# Fitting a nanobody to the aromatic pocket of FKBP9

How does a protein fill a greasy hollow whose rim is studded with charges? That was the chemical problem posed by the FKBP-type domain of bovine FKBP9, a peptidyl-prolyl cis-trans isomerase. Aromatic and aliphatic side chains lined the site, while arginines and aspartates surrounded it. Every structure and binding effect described here was predicted by computer, and none was measured.

The target sequence was: GDFLRYHYNGTLLDGTFFDSSYSRNRTFDTYIGQGYVIPGIDEGLLGVCIGEKRRIVVPPHLGYGEEGRGNIPGSAVLVFDIHVIDFH

The starting nanobody was: QVQLQESGGGLVQAGGSLRLSCAASGTILRIYSVGWYRQAPGKERELVAGISPRGRTDYADSVKGRFTISRDNAKNTVYLQMNSLKPEDTAVYYCAVERGGISRDPDDYDYWGQGTQVTVSS

The two are predicted to dock like this:
């Protein structure tokens, strides 16, 4: 499906957390494949199954580039640990 | 630029009802989760209710059975119906679009409204 419900932890390469759906106590529910999330995630979640735990390592050019975003520094490699809850 | 405008707050006696609205421009609410948060004086901001793009809802335990979150995609608006209000519900209520640290948008990953005051008198 193209709509996923999942939990994630986002960390920098050194393990520093920058965001987590668990911190908000809510799943992150997004459309996938439509450019609403960073390209590394749109591509990295292809073919997931319900209940799957997947680690996606996102290089800067598939993430937030040289500029970064908020608490994500420029040129960061991002590590997402994702637990797929549901999809449609 | 994303803008969120809350409305519908005010003074109400305990047991009464209010409906808050969060109207958005610069973004389409149907593609994001939206949350209502509240902050009372001297307390941290807390999630009250959330709604996902496909309508799944979540509620804080303190408001379950009394509050209902809903979305009107045609009006690009999210509502919070607050019934059986208690003095403990007194707070500034904010809506937020939850883009997360995974969203492609180059701006900050969450957008917040300016807030609307709800005051519940005993």
């Amino acid at each position: 499906g193209d709509f996923l419900r999942y939990h994630y932890n986002g960390t920098l390469l050194d393990g520093t957390f920058f965001d987590s759906s668990y911190s908000r106590n809510r799943t992150f529910d997004t459309y996938i494949g439509q450019g609403y999330v960073i390209p590394g995630i749109d591509e990295g979640l292809l073919g997931v199954c319900i209940g799957e735990k997947r680690r996606i390592v996102v290089p800067p050019h598939l993430g937030y580039g040289e500029e970064g975003r908020g608490n994500i520094p420029g040129s960061a490699v991002l590590v997402f640990d994702i637990h797929v809850i549901d999809f449609h | 630029q994303v803008q969120l405008q809350e409305s519908g707050g005010g003074l109400v006696q305990a047991g009464g009802s209010l409906r808050l609205s969060c109207a958005a421009s610069g973004t389409i609410l149907r593609i994001y989760s939206v949350g209502w948060y509240r902050q009372a004086p001297g307390k941290e901001r807390e999630l009250v209710a959330g709604i996902s793009p496909r309508g799944r809802t979540d509620y804080a335990d303190s408001v379950k059975g009394r509050f209902t979150i809903s979305r009107d995609n045609a009006k690009n608006t999210v509502y919070l119906q607050m019934n059986s209000l208690k003095p403990e519900d007194t707070a500034v209520y904010y809506c937020a679009v939850e883009r997360g640290g995974i969203s492609r948008d180059p701006d900050d990953y969450d957008y917040w409204g300016q807030g609307t005051q709800v005051t519940v008198s005993s």

Numbering runs sequentially along each chain, without an antibody scheme. In the starting model, the binder's CDR3 loop placed Ile102 among the target's Tyr6, Tyr8, Phe28, Ile41 and Phe80. CDR1 lay against target Tyr31 and Tyr36, and CDR2 faced target Phe3 and Asp29. Each variant was built on the best design so far, the baseline, and compared with it.

## The pocket and its rim

The first variant changed binder Ser52 to Asn and Gly101 to Trp, and predicted affinity increased. Glycine had offered only backbone hydrogen bonds, whereas the indole spread across target Phe18, Asp19, Arg69, Gly70 and Ile72. Asn52 added a hydrogen bond to target Asp29 and contact with Phe3, although binder Arg56 lost its salt bridge to Asp29. Either substitution could have supplied the gain, and both entered the baseline.

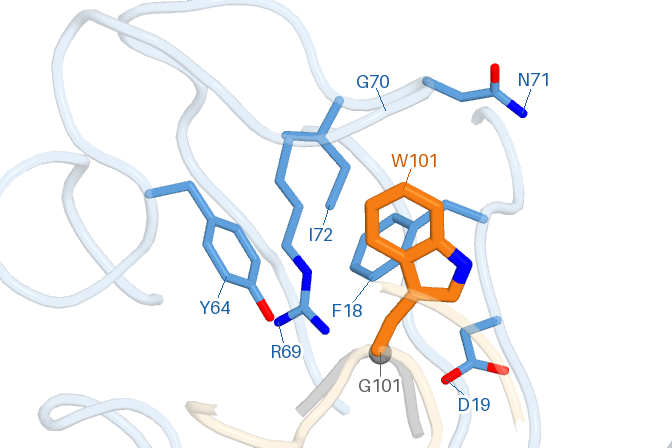
Gly101 to Trp near target Phe18, Asp19, Arg69 and Ile72, with the old side chain gray, the new one orange and target residues blue. These views use one predicted model apiece and draw its polar contacts as dashes; the description keeps to bonds found in a majority of the models.

Binder Asp58 to Glu came out ahead in the prediction and was kept. Both acids formed a salt bridge with target Arg26. Elsewhere, binder Asp110 paired with target Arg24, while binder Arg54 lost its bridge to Asp2. The longer side chain may have reached its partner more comfortably, but the contacts did not settle the matter.

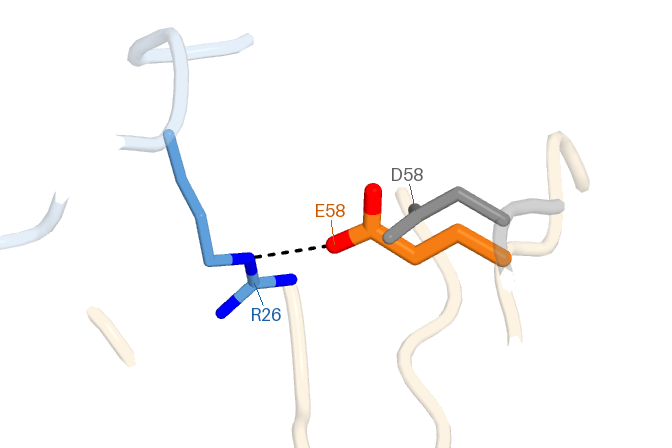
Asp58 to Glu beside target Arg26.

Next came Val34 to Thr, Arg99 to Leu and Ser103 to Thr, together predicted to stabilize the complex. Thr103 kept serine's backbone hydrogen bond to target Tyr64, added one to Arg69 and leaned against Phe28, plausibly a good use of its extra methyl group. Thr34 made no lasting contact, and Leu99, like the arginine before it, only grazed target Phe28. All three were carried forward, with the credit undivided.

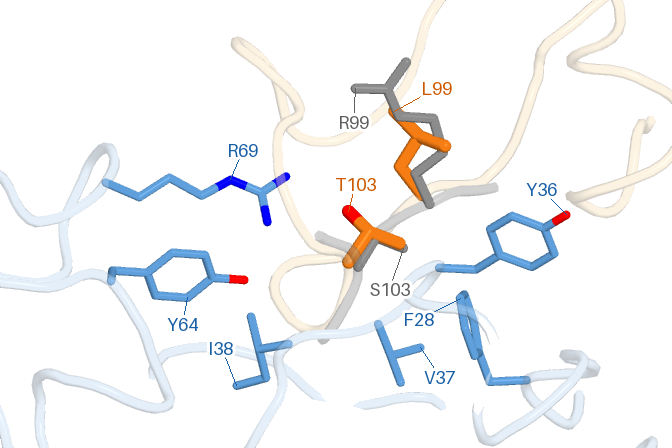
Ser103 to Thr and Arg99 to Leu, with target Phe28, Tyr64 and Arg69.

With binder Ile31 to Tyr, predicted affinity decreased. Isoleucine had rested on target Tyr36, and the new ring reached both that residue and the target's own Tyr31. The added contact did not explain the loss, and the baseline stayed as it was.

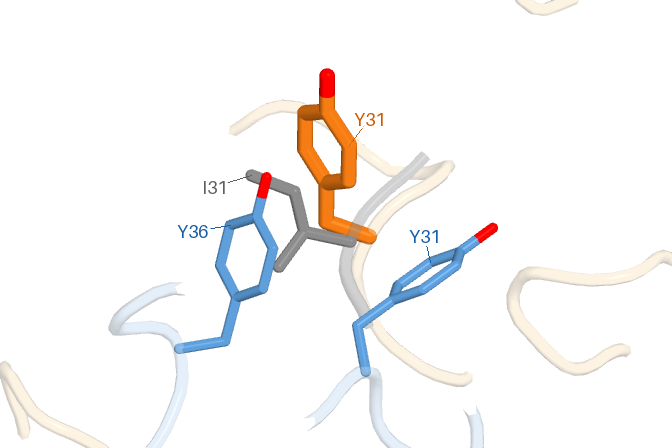
Binder Ile31 to Tyr beside target Tyr31 and Tyr36.

Gly100 to Tyr, Trp101 to Tyr and Arg104 to Phe together came out far behind in the prediction. No reliable binding arrangement emerged, so there were no new contacts to read. Before, Gly100 had hydrogen-bonded through its backbone to target Arg69, Trp101 had covered the patch around Phe18, and Arg104 had lain against Gly35 and Val37. Rings on both sides of the loop's tip may have crowded it.

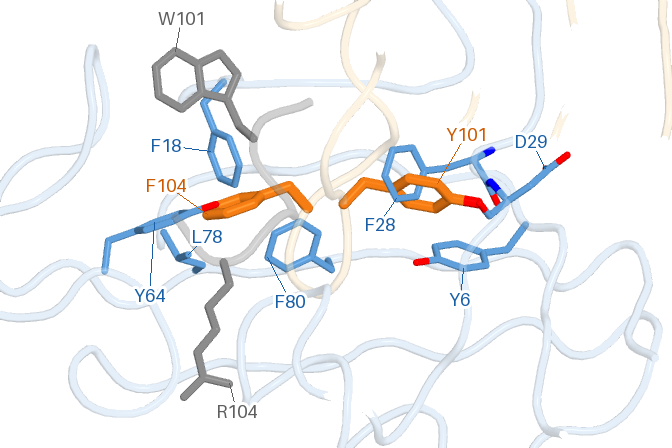
Trp101 to Tyr and Arg104 to Phe, overlaid on the earlier pose, near target Tyr6, Phe18, Phe28 and Tyr64.

Changing binder Arg56 to Ser and Thr103 to Ser was predicted to destabilize the complex. Ser56 removed a positive charge from beside target Arg5, but also gave up the contact with it. Ser103 no longer reached target Phe28 or hydrogen-bonded to Tyr64. Any electrostatic relief was apparently outweighed, and the variant was dropped.

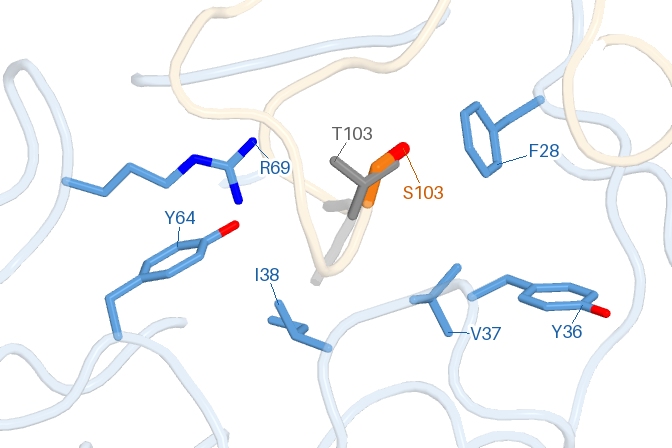
Thr103 to Ser among target Phe28, Tyr36, Tyr64 and Arg69.

Predicted affinity fell sharply with Glu98 to Ile and Trp101 to Tyr, and the model could not place the binder with confidence. Glu98 had formed a salt bridge with target Arg26, which isoleucine could not replace, and tyrosine offered less surface than the indole. Either loss might have been responsible.

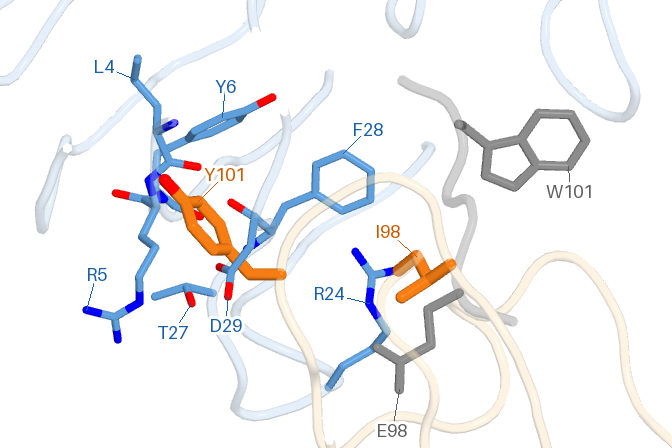
Trp101 to Tyr and Glu98 to Ile, superimposed on the earlier pose, near target Tyr6, Arg24 and Phe28.

## The strand face and the flanking loops

Binder Pro53 to Trp with Glu98 to Trp was predicted to destabilize the complex severely, again leaving the docking uncertain. Proline had sat against target Phe3, where a much larger ring may not have fitted. The acid facing target Arg26 was also gone, so this variant could not separate size from charge.

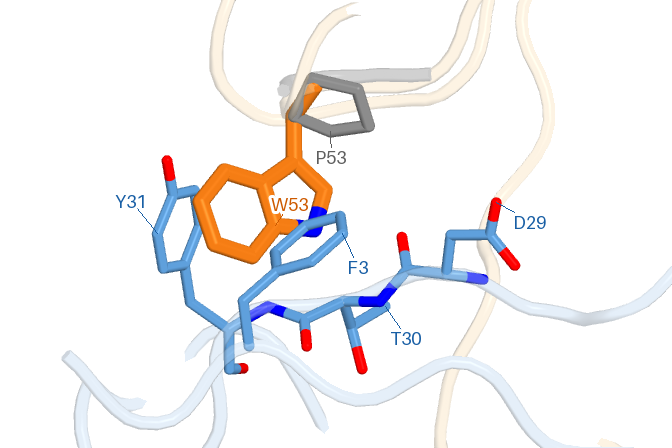
Pro53 to Trp, laid onto the earlier pose, beside target Phe3, Asp29, Thr30 and Tyr31.

Asn52 to Ser and Leu99 to Arg restored two starting residues and came out far behind in the prediction, without a dependable pose. Asn52 had touched target Phe3 and hydrogen-bonded to Asp29, while Leu99 had hardly met the target. That suggested the asparagine mattered, although position 99 could have influenced the shape of CDR3.

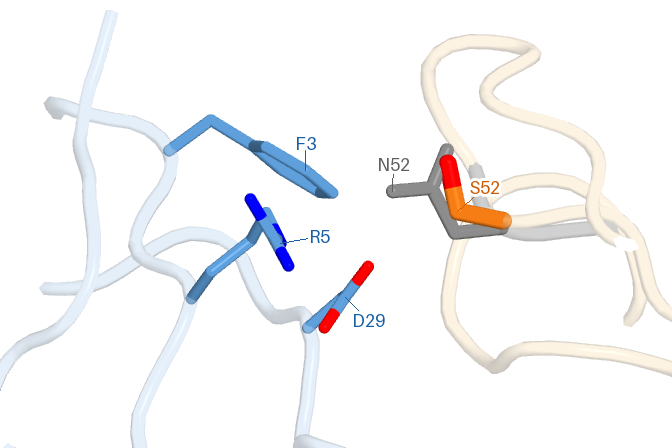
Asn52 to Ser near target Phe3, Arg5 and Asp29.

Binder Tyr32 to Phe and Asp108 to Asn increased predicted affinity and made a new baseline. Tyrosine had lain on target Tyr36 and hydrogen-bonded to its backbone. Without the hydroxyl, the ring settled against target Phe28 and Thr30, a reasonable home for a nonpolar group. Asn108 only brushed target Arg69, losing the backbone hydrogen bond that Asp108 had made. Neither substitution was tested alone.

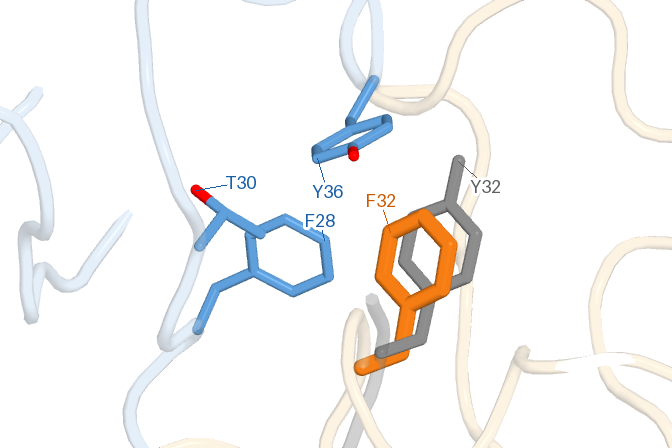
Tyr32 to Phe among target Phe28, Thr30 and Tyr36.

Arg56 to Tyr, paired with Thr103 to Ile, lowered predicted affinity greatly. Tyr56 kept contact with target Arg5 without the like charge. Ile103, however, traded target Phe28 for Tyr36, and its backbone bonded to Arg69 instead of Tyr64. Binder Tyr109 also let go of target Asp19. One reading was that the larger, wholly nonpolar residue had unsettled CDR3.

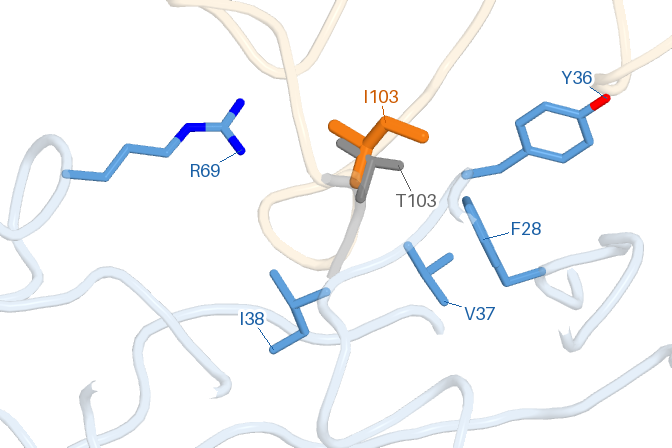
Thr103 to Ile beside target Phe28, Tyr36, Val37 and Arg69.

The variant combining Arg30 to Lys, Ile31 to Tyr and Arg104 to Ser came out ahead in the prediction and became the baseline. Ser104 surrendered arginine's contacts with target Val37 and Pro39, but hydrogen-bonded to the backbone of Gly35 and preserved the main-chain bond with Tyr36. Lys30 remained peripheral, and binder Tyr31 again met target Tyr31 and Tyr36. That same tyrosine had lost ground on its own, so either its companions compensated or the changed background, now containing Phe32, suited it better.

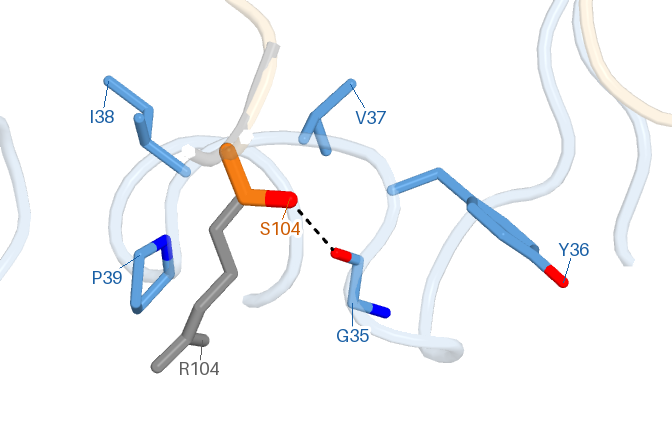
Arg104 to Ser along target Gly35, Tyr36, Val37 and Pro39.

Phe32 to Tyr, Trp101 to Gly and Ser104 to Arg were together predicted to destabilize the complex greatly. Binder Tyr32 left target Phe28 and Thr30 and scarcely reached Tyr36. Gly101 made backbone hydrogen bonds but abandoned the whole surface the indole had covered. Arg104 regained target Val37 and Pro39 while losing the bonds to the Gly35 and Tyr36 backbone. Lost nonpolar burial was a likely cause, though no single reversal could be blamed.

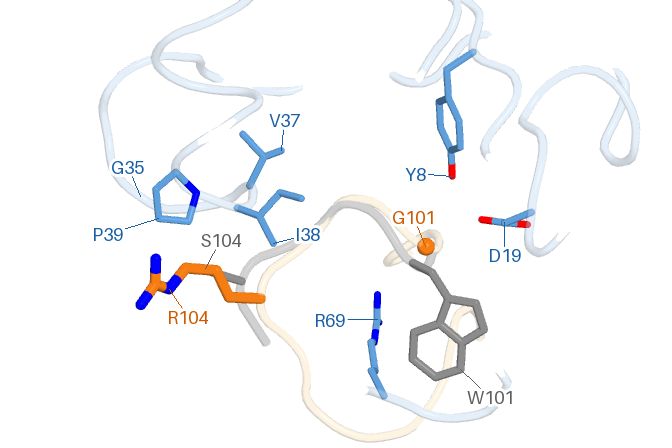
Trp101 to Gly and Ser104 to Arg, with target Tyr8, Asp19, Gly35, Val37 and Arg69.

Binder Tyr31 to His with Asn52 to Ser also brought a steep decrease in predicted affinity. Histidine hydrogen-bonded to target Tyr36 but no longer reached target Tyr31. Ser52 lost Phe3 and the hydrogen bond to Asp29 on the target, and a restored salt bridge from binder Arg56 to Asp29 did not rescue the variant. Both smaller side chains seemed to leave this face less well covered.

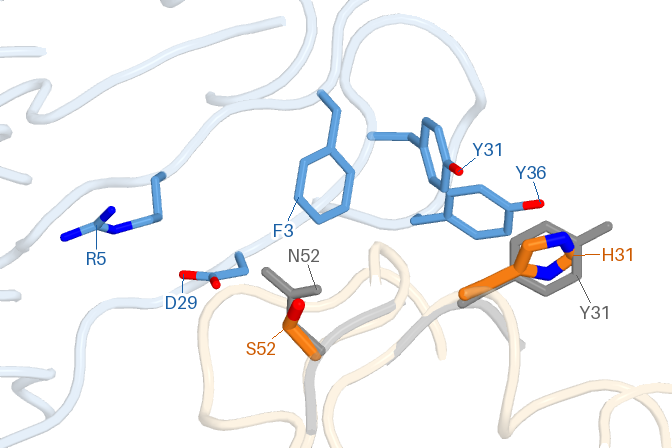
Binder Tyr31 to His and Asn52 to Ser, with target Phe3, Asp29, Tyr31 and Tyr36.

## Around the tip of CDR3

Thr34 to Gln and Thr103 to Glu came out far behind in the prediction, and the binder shifted on the target. Gln34 lost the backbone hydrogen bond that threonine had by then formed with target Arg26. Glu103 gave up target Phe28 and Tyr64, making only a backbone bond to Arg69. A carboxylate was probably a poor match for this largely nonpolar spot.

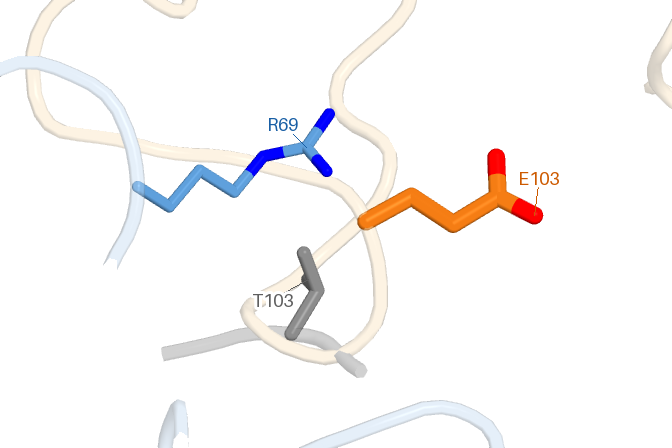
Thr103 to Glu near target Arg69, with the old binder laid onto the new pose.

The single substitution Gly100 to His was predicted to destabilize the complex markedly. Glycine had only skimmed the target, whereas histidine hydrogen-bonded to target Tyr8 and Arg24 and pressed against Ser21 and Phe28. Meanwhile, binder Phe32, Thr34 and Glu98 lost their respective contacts with target Thr30, Arg26 and Arg24. The ring may have made room at its neighbours' expense, or the loop may have needed glycine's backbone freedom.

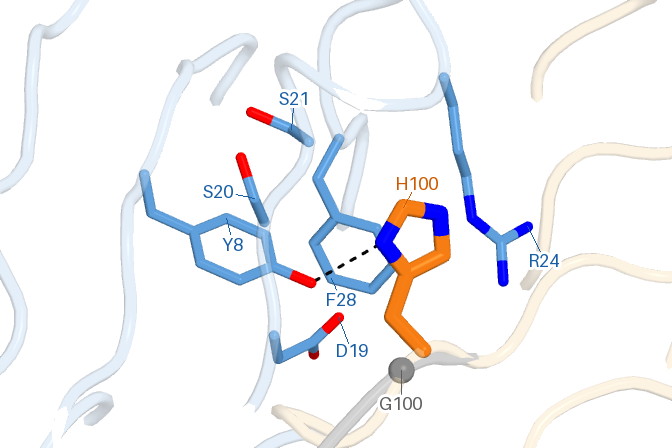
Gly100 to His among target Tyr8, Ser21, Arg24 and Phe28.

Predicted affinity dropped steeply with binder Tyr31 to Phe, Phe32 to His and Ile102 to Arg, and no trustworthy complex was found. The two CDR1 rings had covered the target's Tyr31, Tyr36, Phe28 and Thr30, while Ile102 had filled the pocket. Burying a charge there would be costly, making arginine the natural suspect, but it was not tested alone.

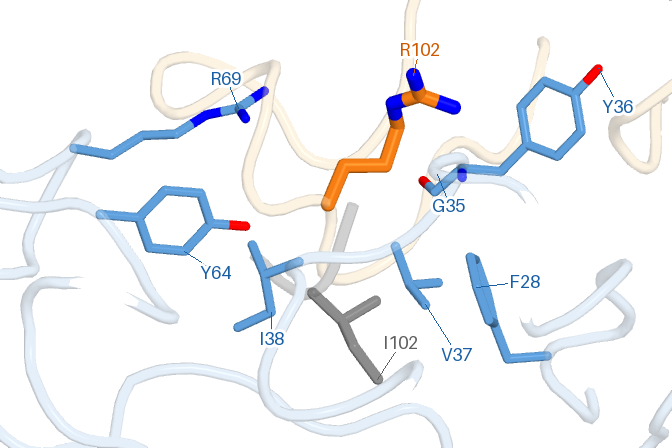
Ile102 to Arg, overlaid on the earlier pose, near target Phe28, Tyr36, Ile38 and Tyr64.

Asn52 to Thr, Pro106 to Arg and Asp107 to Asn came out far behind in the prediction. Arg106 replaced proline's backbone bond to target Arg69 with a salt bridge to Glu67 and hydrogen bonds to the Tyr64 and Gly68 backbone. Thr52 lost target Phe3 and the hydrogen bond to Asp29, and position 107 lost its faint contact with Arg69. The new exposed bonds apparently could not repay those losses, or perhaps the loss of proline's rigidity.

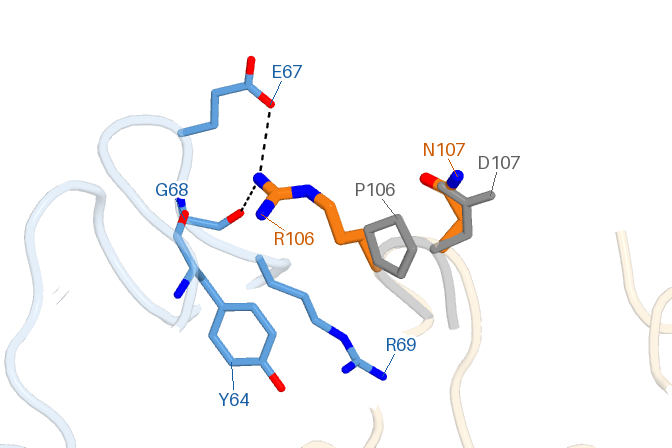
Pro106 to Arg and Asp107 to Asn beside target Tyr64, Glu67, Gly68 and Arg69.

## What the target asked of a binder

The best design overall was the baseline established by Arg30 to Lys, Ile31 to Tyr and Arg104 to Ser. It came out far ahead of the starting nanobody in the prediction, with a confidently modelled interface.

Its sequence was: QVQLQESGGGLVQAGGSLRLSCAASGTILKYFSTGWYRQAPGKERELVAGINPRGRTEYADSVKGRFTISRDNAKNTVYLQMNSLKPEDTAVYYCAVELGWITSDPDNYDYWGQGTQVTVSS

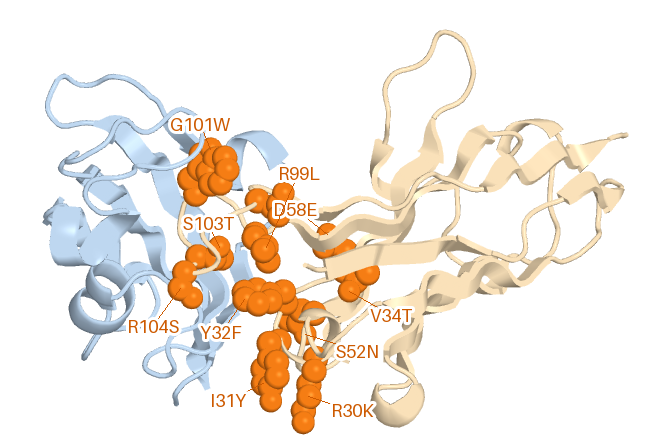
The final complex, with the target pale blue, the binder pale orange and side chains that differ from the start shown as orange spheres.

The predictions favored a nonpolar anchor at binder position 102, isoleucine in the aromatic pocket, with tryptophan at 101 spread between target Phe18 and Ile72. Around that pair they favored small residues: glycine at 100, threonine at 103 against target Phe28, and serine at 104 along the Gly35 and Tyr36 backbone. Away from the tip, they favored binder Phe32 against target Phe28 and Thr30, Asn52 bonded to target Asp29, Pro53 against Phe3, and acids at 58 and 98 near target Arg26 and Arg24. Most of these preferences came from combined substitutions, and the value of binder Tyr31 remained uncertain.

The predictions argued against a ring at binder position 100, a charge at 102 or 103, and removal of Trp101, Asn52 or Glu98. They also cautioned against chasing individual interactions, since variants that added a hydrogen bond or relieved a like charge repeatedly fell behind when established contacts were lost.